Q: What is the target, and where does the binder sit on it?

A: It is a GAF domain-containing protein from Flavobacteriales, possibly just one domain of it. The binder, a nanobody, is modelled against a site made of helix, strand and loop, where hydrophobic side chains lie near several glutamates. Every structure and binding effect here is computed, and none is measured.

Q: The target sequence is MSILKSIEKNREKHKKLCDDIRKSKIYFDWVGIYWMNYSNQTLELGVFSGTPTEHVSIPFGKGVCGQVALTGETLEIGNVKEEENYIACSLETQSEIVVPIYKNGKLIGQLDIDSHSKNPFKPEDHIFLENICRSIAESI

The starting nanobody is QVQLVESGGGLVQAGGSLRLSCAASGFTISGAFSAWYRQAPGKEREWVAAIGRTEDLIKYADSVKGRFTISRDNAKNTVYLQMNSLKPEDTAVYYCYVLKNGRYWGQGTQVTVSA

Predicted complex (target, then binder):
Amino acid sequence: MSILKSIEKNREKHKKLCDDIRKSKIYFDWVGIYWMNYSNQTLELGVFSGTPTEHVSIPFGKGVCGQVALTGETLEIGNVKEEENYIACSLETQSEIVVPIYKNGKLIGQLDIDSHSKNPFKPEDHIFLENICRSIAESI
Amino acid sequence: QVQLVESGGGLVQAGGSLRLSCAASGFTISGAFSAWYRQAPGKEREWVAAIGRTEDLIKYADSVKGRFTISRDNAKNTVYLQMNSLKPEDTAVYYCYVLKNGRYWGQGTQVTVSA
């Protein structure tokens, strides 16, 4: 089964997961999963919880999500207004954390969390979200 | 104080070559994720090439793959971009980017490729 078919098969499960994540913390205001598209060098939005976004396809290197596509490492931005070339996800977004999803050593996607609060993310949030990303990878 | 200074830009005819340098001061570039971005007039800044914390993790935008080579010289504390087979559409200001405990940008160096 291809990764694309496995992603589609799990859309309802991943949507519920995004909803559950967003409800788990008052400062998780938007939660989404982006999938790597290496052919186009873009991140393609899958399921999400929160207000719909215009950023359904993000080029590698652009914004926090695009930078994680290049580094393959979790990136937290505690105050997005400090960033010169930041892509504004919404007018209310103040901070963002993006956690990579690895399957068999390959970066296949990422979990994106936006917050309306500045510097809201705690060290335990990193561990929590990393565990979720491993679970997402296992489901595929 | 961290500083990134790009150099090596200039005017070159299509088909030509340039080597850009990004000299870092205030920290050691070894083990730091580094990248080159470019911005043409009226366009958004776009990613061009990246070299990971380890030198075996190198990535290129499709538009430059096979023509550009990114490298890092830890002894000189410098990241390079070798640009071959240059095209007019490569004309842009090229920016060095380094991620190490923070995100740092250089001031940019102009590359102009004439037809």

With each chain numbered sequentially, not by an antibody scheme, how do they meet?

A: The nanobody's framework Tyr37, Glu44 and Trp47 meet the target's loop from Phe60 to Lys62, while its Tyr60 and Asp62 hydrogen-bond to target Gln41. The CDR loops reach toward the target's Gln67, Leu70, Thr71, Glu73 and Glu83.

Q: What does the nanobody mutation I29V do?

A: Predicted binding is essentially unchanged. Neither isoleucine nor the smaller valine makes a lasting target contact from this CDR1 position, so the lost methyl group seems to matter little. The start remains the running best.

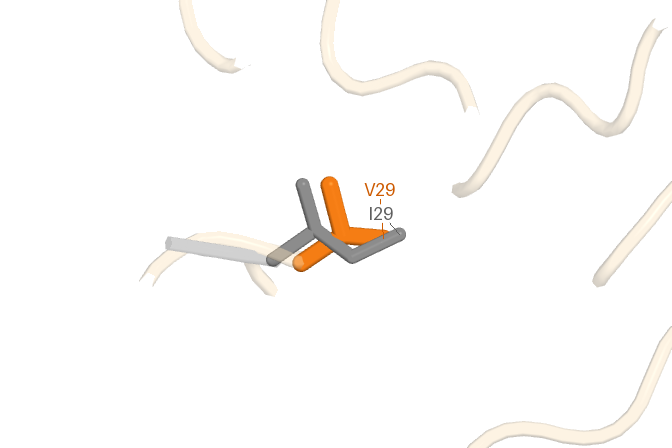
I29V, with no target residue near enough to draw; close-ups show the old side chain in gray, the new in orange and target residues in blue. These views use one predicted model apiece and draw its polar contacts as dashes; the description keeps to bonds found in a majority of the models.

Q: What about F33D, also in CDR1?

A: This mutant is a far poorer predicted binder and is dropped. Phe33 rests against the target's Leu70 and Thr71, whereas the mutant cannot be placed reliably. Aspartate removes the ring and brings negative charge near target Glu73, either of which may hurt in this setting.

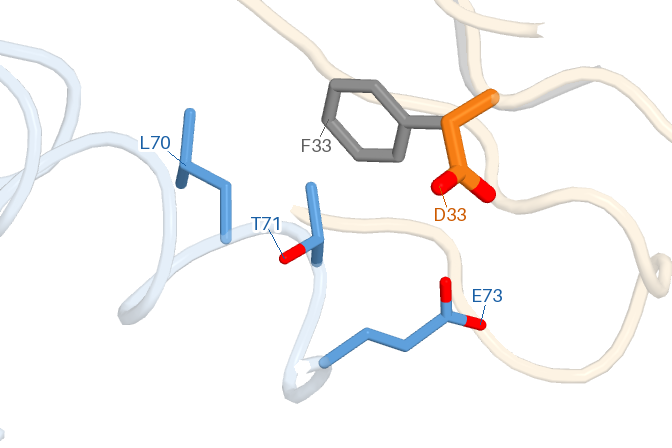
F33D laid onto the earlier design's pose, with target Leu70, Thr71 and Glu73.

Q: And F33L?

A: The predicted effect is strongly negative, so Phe33 stays. Leucine is hydrophobic and uncharged, yet no dependable binding arrangement emerges. In the starting design, greasiness alone apparently cannot replace the flat ring lying on the target's Leu70 and Thr71.

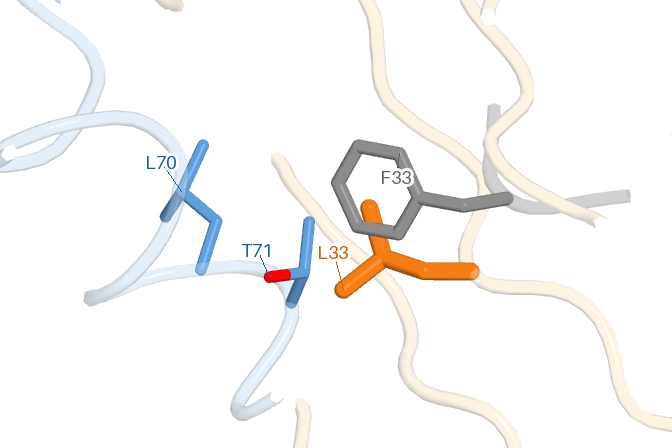
F33L with target Leu70 and Thr71.

Q: How does R53S fare in CDR2?

A: Predicted binding is reduced, and Arg53 is retained. Arginine lies against target Glu73 and forms a salt bridge with it. Serine, short and neutral, holds no contact, so losing that charge pair is the likely cost.

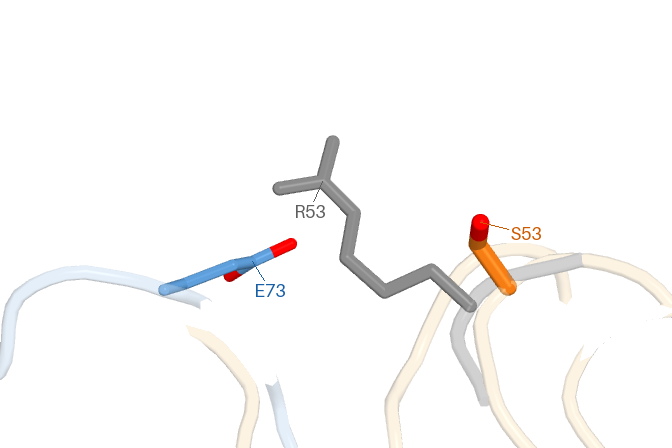
R53S with target Glu73.

Q: What happens with K59I and L99R together?

A: The pair is computed to be highly unfavorable and is discarded. Lys59 in CDR2 touches target Leu70 and hydrogen-bonds to the backbone of Ala69 and Leu70, while Leu99 in CDR3 only grazes Thr71. Isoleucine cannot make those bonds, and arginine adds bulk and charge, but the mutant's placement is too uncertain to blame either.

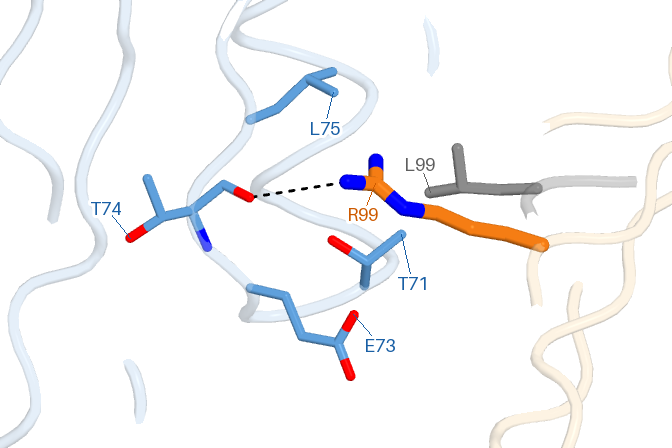
L99R with target Thr71, Glu73, Thr74 and Leu75.

Q: How about F33H, K59Y and R103W?

A: Predicted binding is greatly reduced, and none is kept. The mutations alter Phe33's contact with the target's Leu70 and Thr71, Lys59's bonds to the target backbone, and Arg103 in CDR3, which lies against target Ile77 and pairs with Glu83. Tryptophan cannot form that salt bridge, though with no trustworthy model of the complex, the causes cannot be separated.

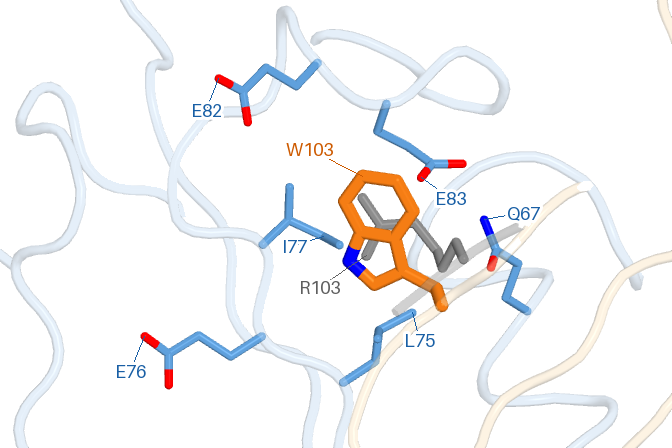
R103W with target Gln67, Leu75, Glu76, Ile77, Glu82 and Glu83.

Q: What does A32G do in CDR1?

A: It gives a better predicted binder, which becomes the running best. Neither alanine nor glycine keeps a target contact here, but the nanobody's Leu99 now settles against target Leu75. Glycine allows more backbone conformations, so it may help indirectly by letting the loops adjust.

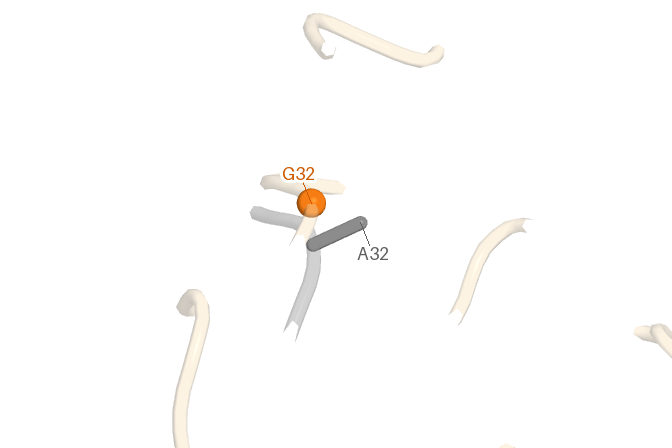
A32G, with no target residue near enough to draw.

Q: On that background, what comes of F33V, K59F and L99E?

A: The predicted effect is strongly negative, and the running best stands. Valine shrinks the side chain facing the target's Leu70 and Thr71, phenylalanine cannot donate Lys59's hydrogen bonds, and glutamate puts a charge where Leu99 meets target Leu75. Any could contribute, as the mutant finds no convincing position.

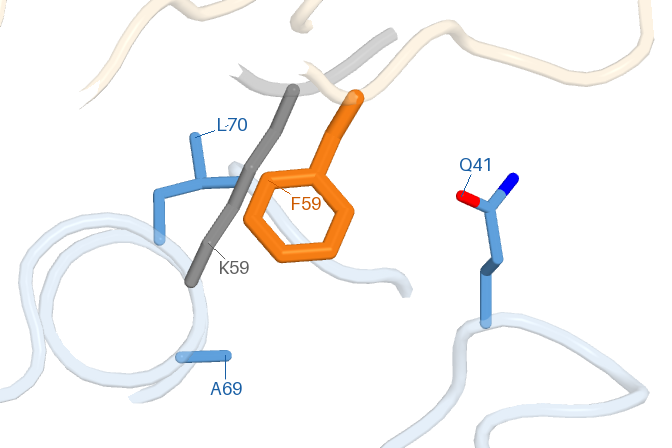
K59F with target Gln41, Ala69 and Leu70.

Q: What does F33D do with Gly32 present?

A: It is computed to be highly unfavorable and is rejected. Phe33's contact with the target's Leu70 and Thr71 again gives way to an uncertain complex, so Gly32 alone does not accommodate the aspartate.

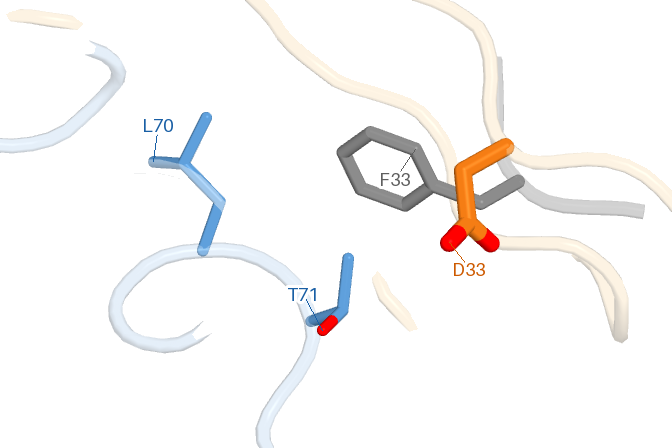
F33D with target Leu70 and Thr71.

Q: And F33D with S34M and L57T?

A: This is a much poorer predicted binder, also set aside. Neither Ser34 in CDR1 nor Leu57 in CDR2 has a lasting target contact beforehand, and the mutant cannot be positioned reliably. Losing the Phe33 ring may be enough to explain it, though the other mutations could contribute.

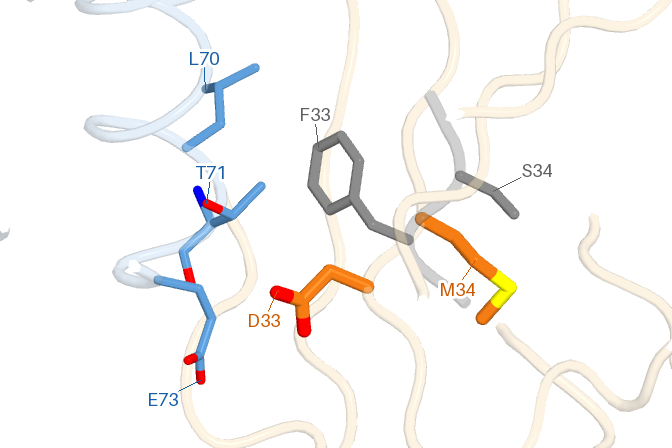
F33D and S34M with target Leu70, Thr71 and Glu73.

Q: What about I29V with F33D?

A: Predicted binding is sharply reduced, leaving the running best as it is. Ile29 has no steady partner on the target, and valine there evidently fails to offset taking the ring away from Leu70 and Thr71. The complex is again unresolved.

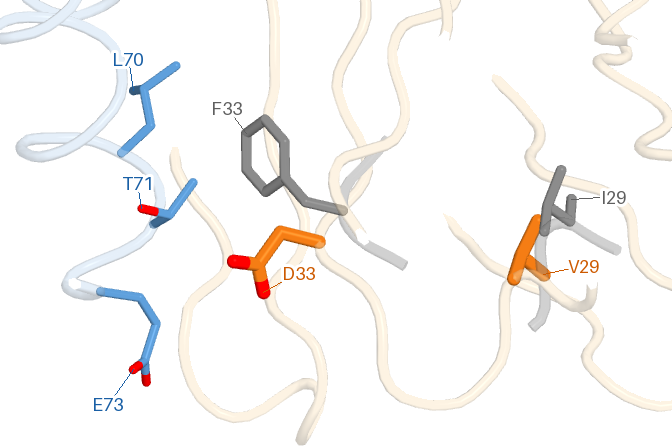
F33D and I29V with target Leu70, Thr71 and Glu73.

Q: How do G31S, F33D and S34M fare together?

A: Predicted binding is improved, and all three enter the running best. Asp33 touches target Thr71 but no longer Leu70, and sits near the like charge of Glu73. Positions 31 and 34 make no steady target contact before or after. Elsewhere, the nanobody's Leu57 gains contact with Thr71, and its Tyr97 hydrogen-bonds to Glu83 and rests against Asn85. In exchange, its Arg45 loses a salt bridge to Glu84, and Arg53 and Lys59 lose their packing against Glu73 and Leu70, respectively.

Ser31 and Met34 may reshape CDR1 so that the interface settles differently, but no single mutation can be credited. The earlier mutant with Asp33 and Met34 both lacks Ser31 and carries Thr57, so it does not isolate the cause.

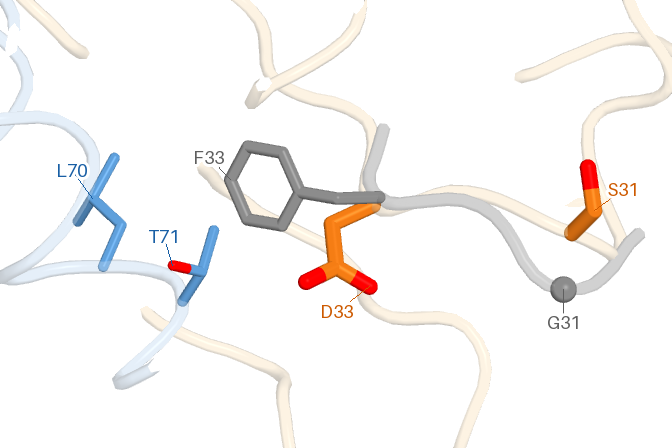
F33D and G31S with target Leu70 and Thr71.

Q: What does Y104H do in CDR3?

A: The predicted effect is strongly negative, so Tyr104 stays. Its ring lies against target Glu84, while the histidine mutant has no reliable placement. The smaller, more polar ring may cover that surface less well or give the loop less support.

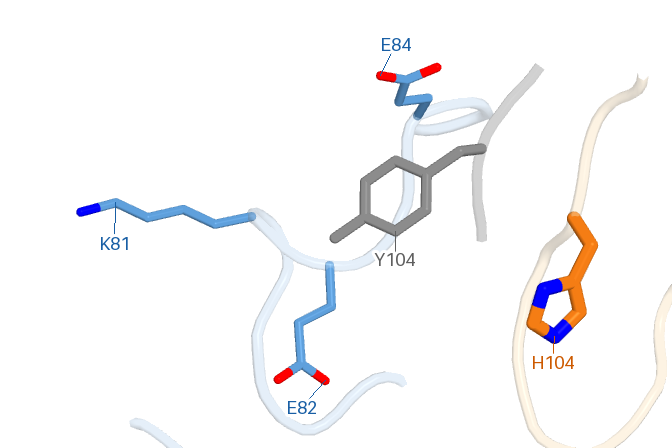
Y104H laid onto the earlier design's pose, with target Lys81, Glu82 and Glu84.

Q: What about K59L with N101R?

A: The pair is computed to be favorable and is carried into the running best. Leu59 trades lysine's hydrogen bonds to the backbone of target Ala69 and Leu70 for hydrophobic contact with Leu70. Position 101 in CDR3 has no steady contact as either residue, though arginine may suit the acidic surroundings. The nanobody's Arg103 switches its salt bridge from Glu82 to Glu83, and Leu57 leaves Thr71. Leucine against leucine is a plausible gain, but the two mutations are not tested separately.

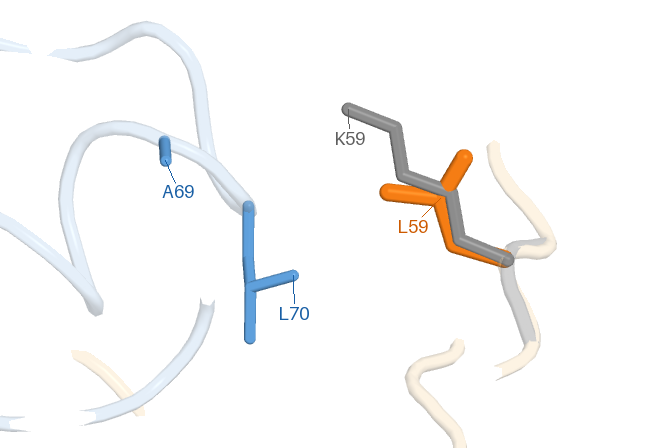
K59L with target Ala69 and Leu70.

Q: And L99R with R103N?

A: That makes a far poorer predicted binder, and neither is adopted. By now Leu99 nestles against the target's Gln67, Leu70 and Thr71. Arg103 touches Glu82, pairs with Glu83 and makes a backbone-to-backbone hydrogen bond with Glu84. Crowding a charge into leucine's place or removing the salt bridge could each explain why no credible complex emerges.

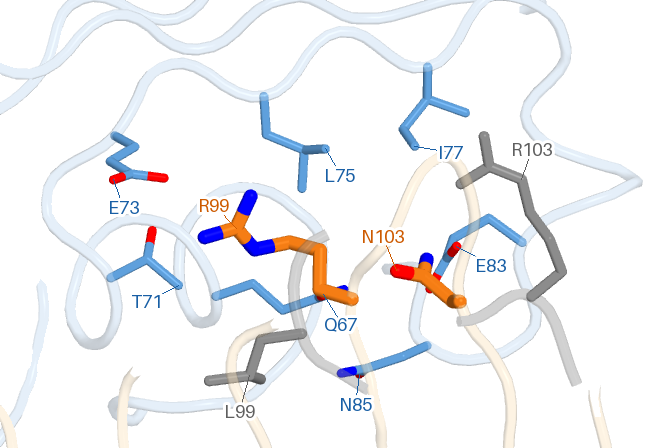
L99R and R103N laid onto the earlier design's pose, with target Gln67, Thr71, Glu73, Leu75, Ile77, Glu83 and Asn85.

Q: What comes of R53N with K100R?

A: Predicted binding is greatly reduced, and the pair is dropped. Arg53 and CDR3's Lys100 both form salt bridges with target Glu73. Lys100 also lies along Thr71 and Leu75, hydrogen-bonds to the backbone of Thr74, and bonds to Gln67 through its own backbone. Asparagine removes a charge, as serine did, and arginine's broader tip may not fit lysine's slot. The mutant's position is too uncertain to apportion the loss.

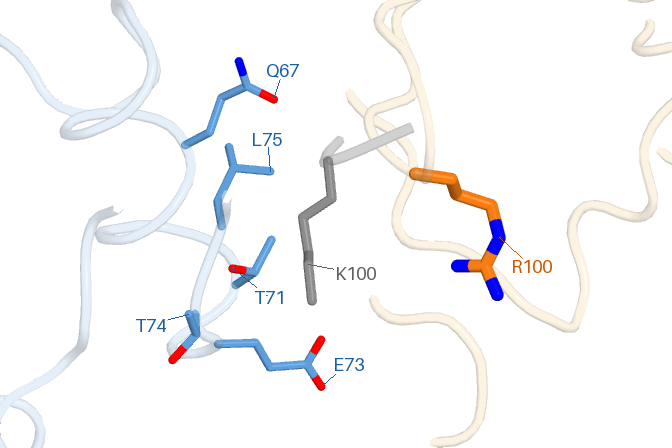
K100R laid onto the earlier design's pose, with target Gln67, Thr71, Glu73, Thr74 and Leu75.

Q: How do L59F and G102A fare?

A: Their predicted effect is negative, so the running best is retained. Leu59 sits against target Leu70, which Phe59 merely brushes. Position 102 in CDR3 only skims target Glu83 as either glycine or alanine. The ring may fit less well than leucine, though alanine could also restrict the loop.

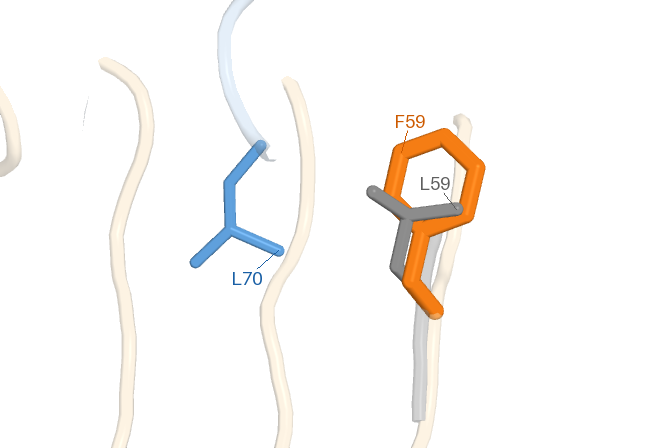
L59F with target Leu70.

Q: Which design is best overall?

A: The one carrying G31S, A32G, F33D, S34M, K59L and N101R. It is a far better predicted binder than the start, with a confidently modelled interface.

Its sequence is QVQLVESGGGLVQAGGSLRLSCAASGFTISSGDMAWYRQAPGKEREWVAAIGRTEDLILYADSVKGRFTISRDNAKNTVYLQMNSLKPEDTAVYYCYVLKRGRYWGQGTQVTVSA

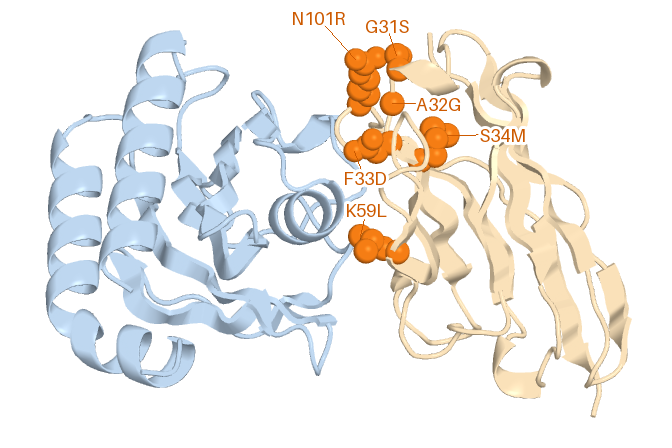
The final complex, with the target pale blue, the nanobody pale orange and side chains that differ from the start as orange spheres.

Q: What does this target want from a binder?

A: The predictions favor positive charge facing its glutamates, with Arg53 and Lys100 at target Glu73 and Arg103 at Glu83. Around the target's Leu70 they favor hydrophobic side chains, namely Trp47, Leu59 and Leu99. The nanobody's aromatic Tyr97, Tyr104 and Trp105 cover the target stretch from Glu82 to Asn85. Framework Tyr37, Glu44, Tyr60 and Asp62 supply polar contacts to the target's Gly61, Lys62 and Gln41, although no mutant tests them.

In CDR1, the predictions favor Gly32, and they accept Asp33 only in the mutant that also brings Ser31 and Met34, so residues without direct contacts deserve attention. They argue against replacing Phe33 by itself, removing Arg53's charge or swapping Tyr104 for histidine. Less certainly, since the mutations come in combinations, they disfavor a charge at position 99, an aromatic ring at 59, arginine at 100 and a neutral residue at 103.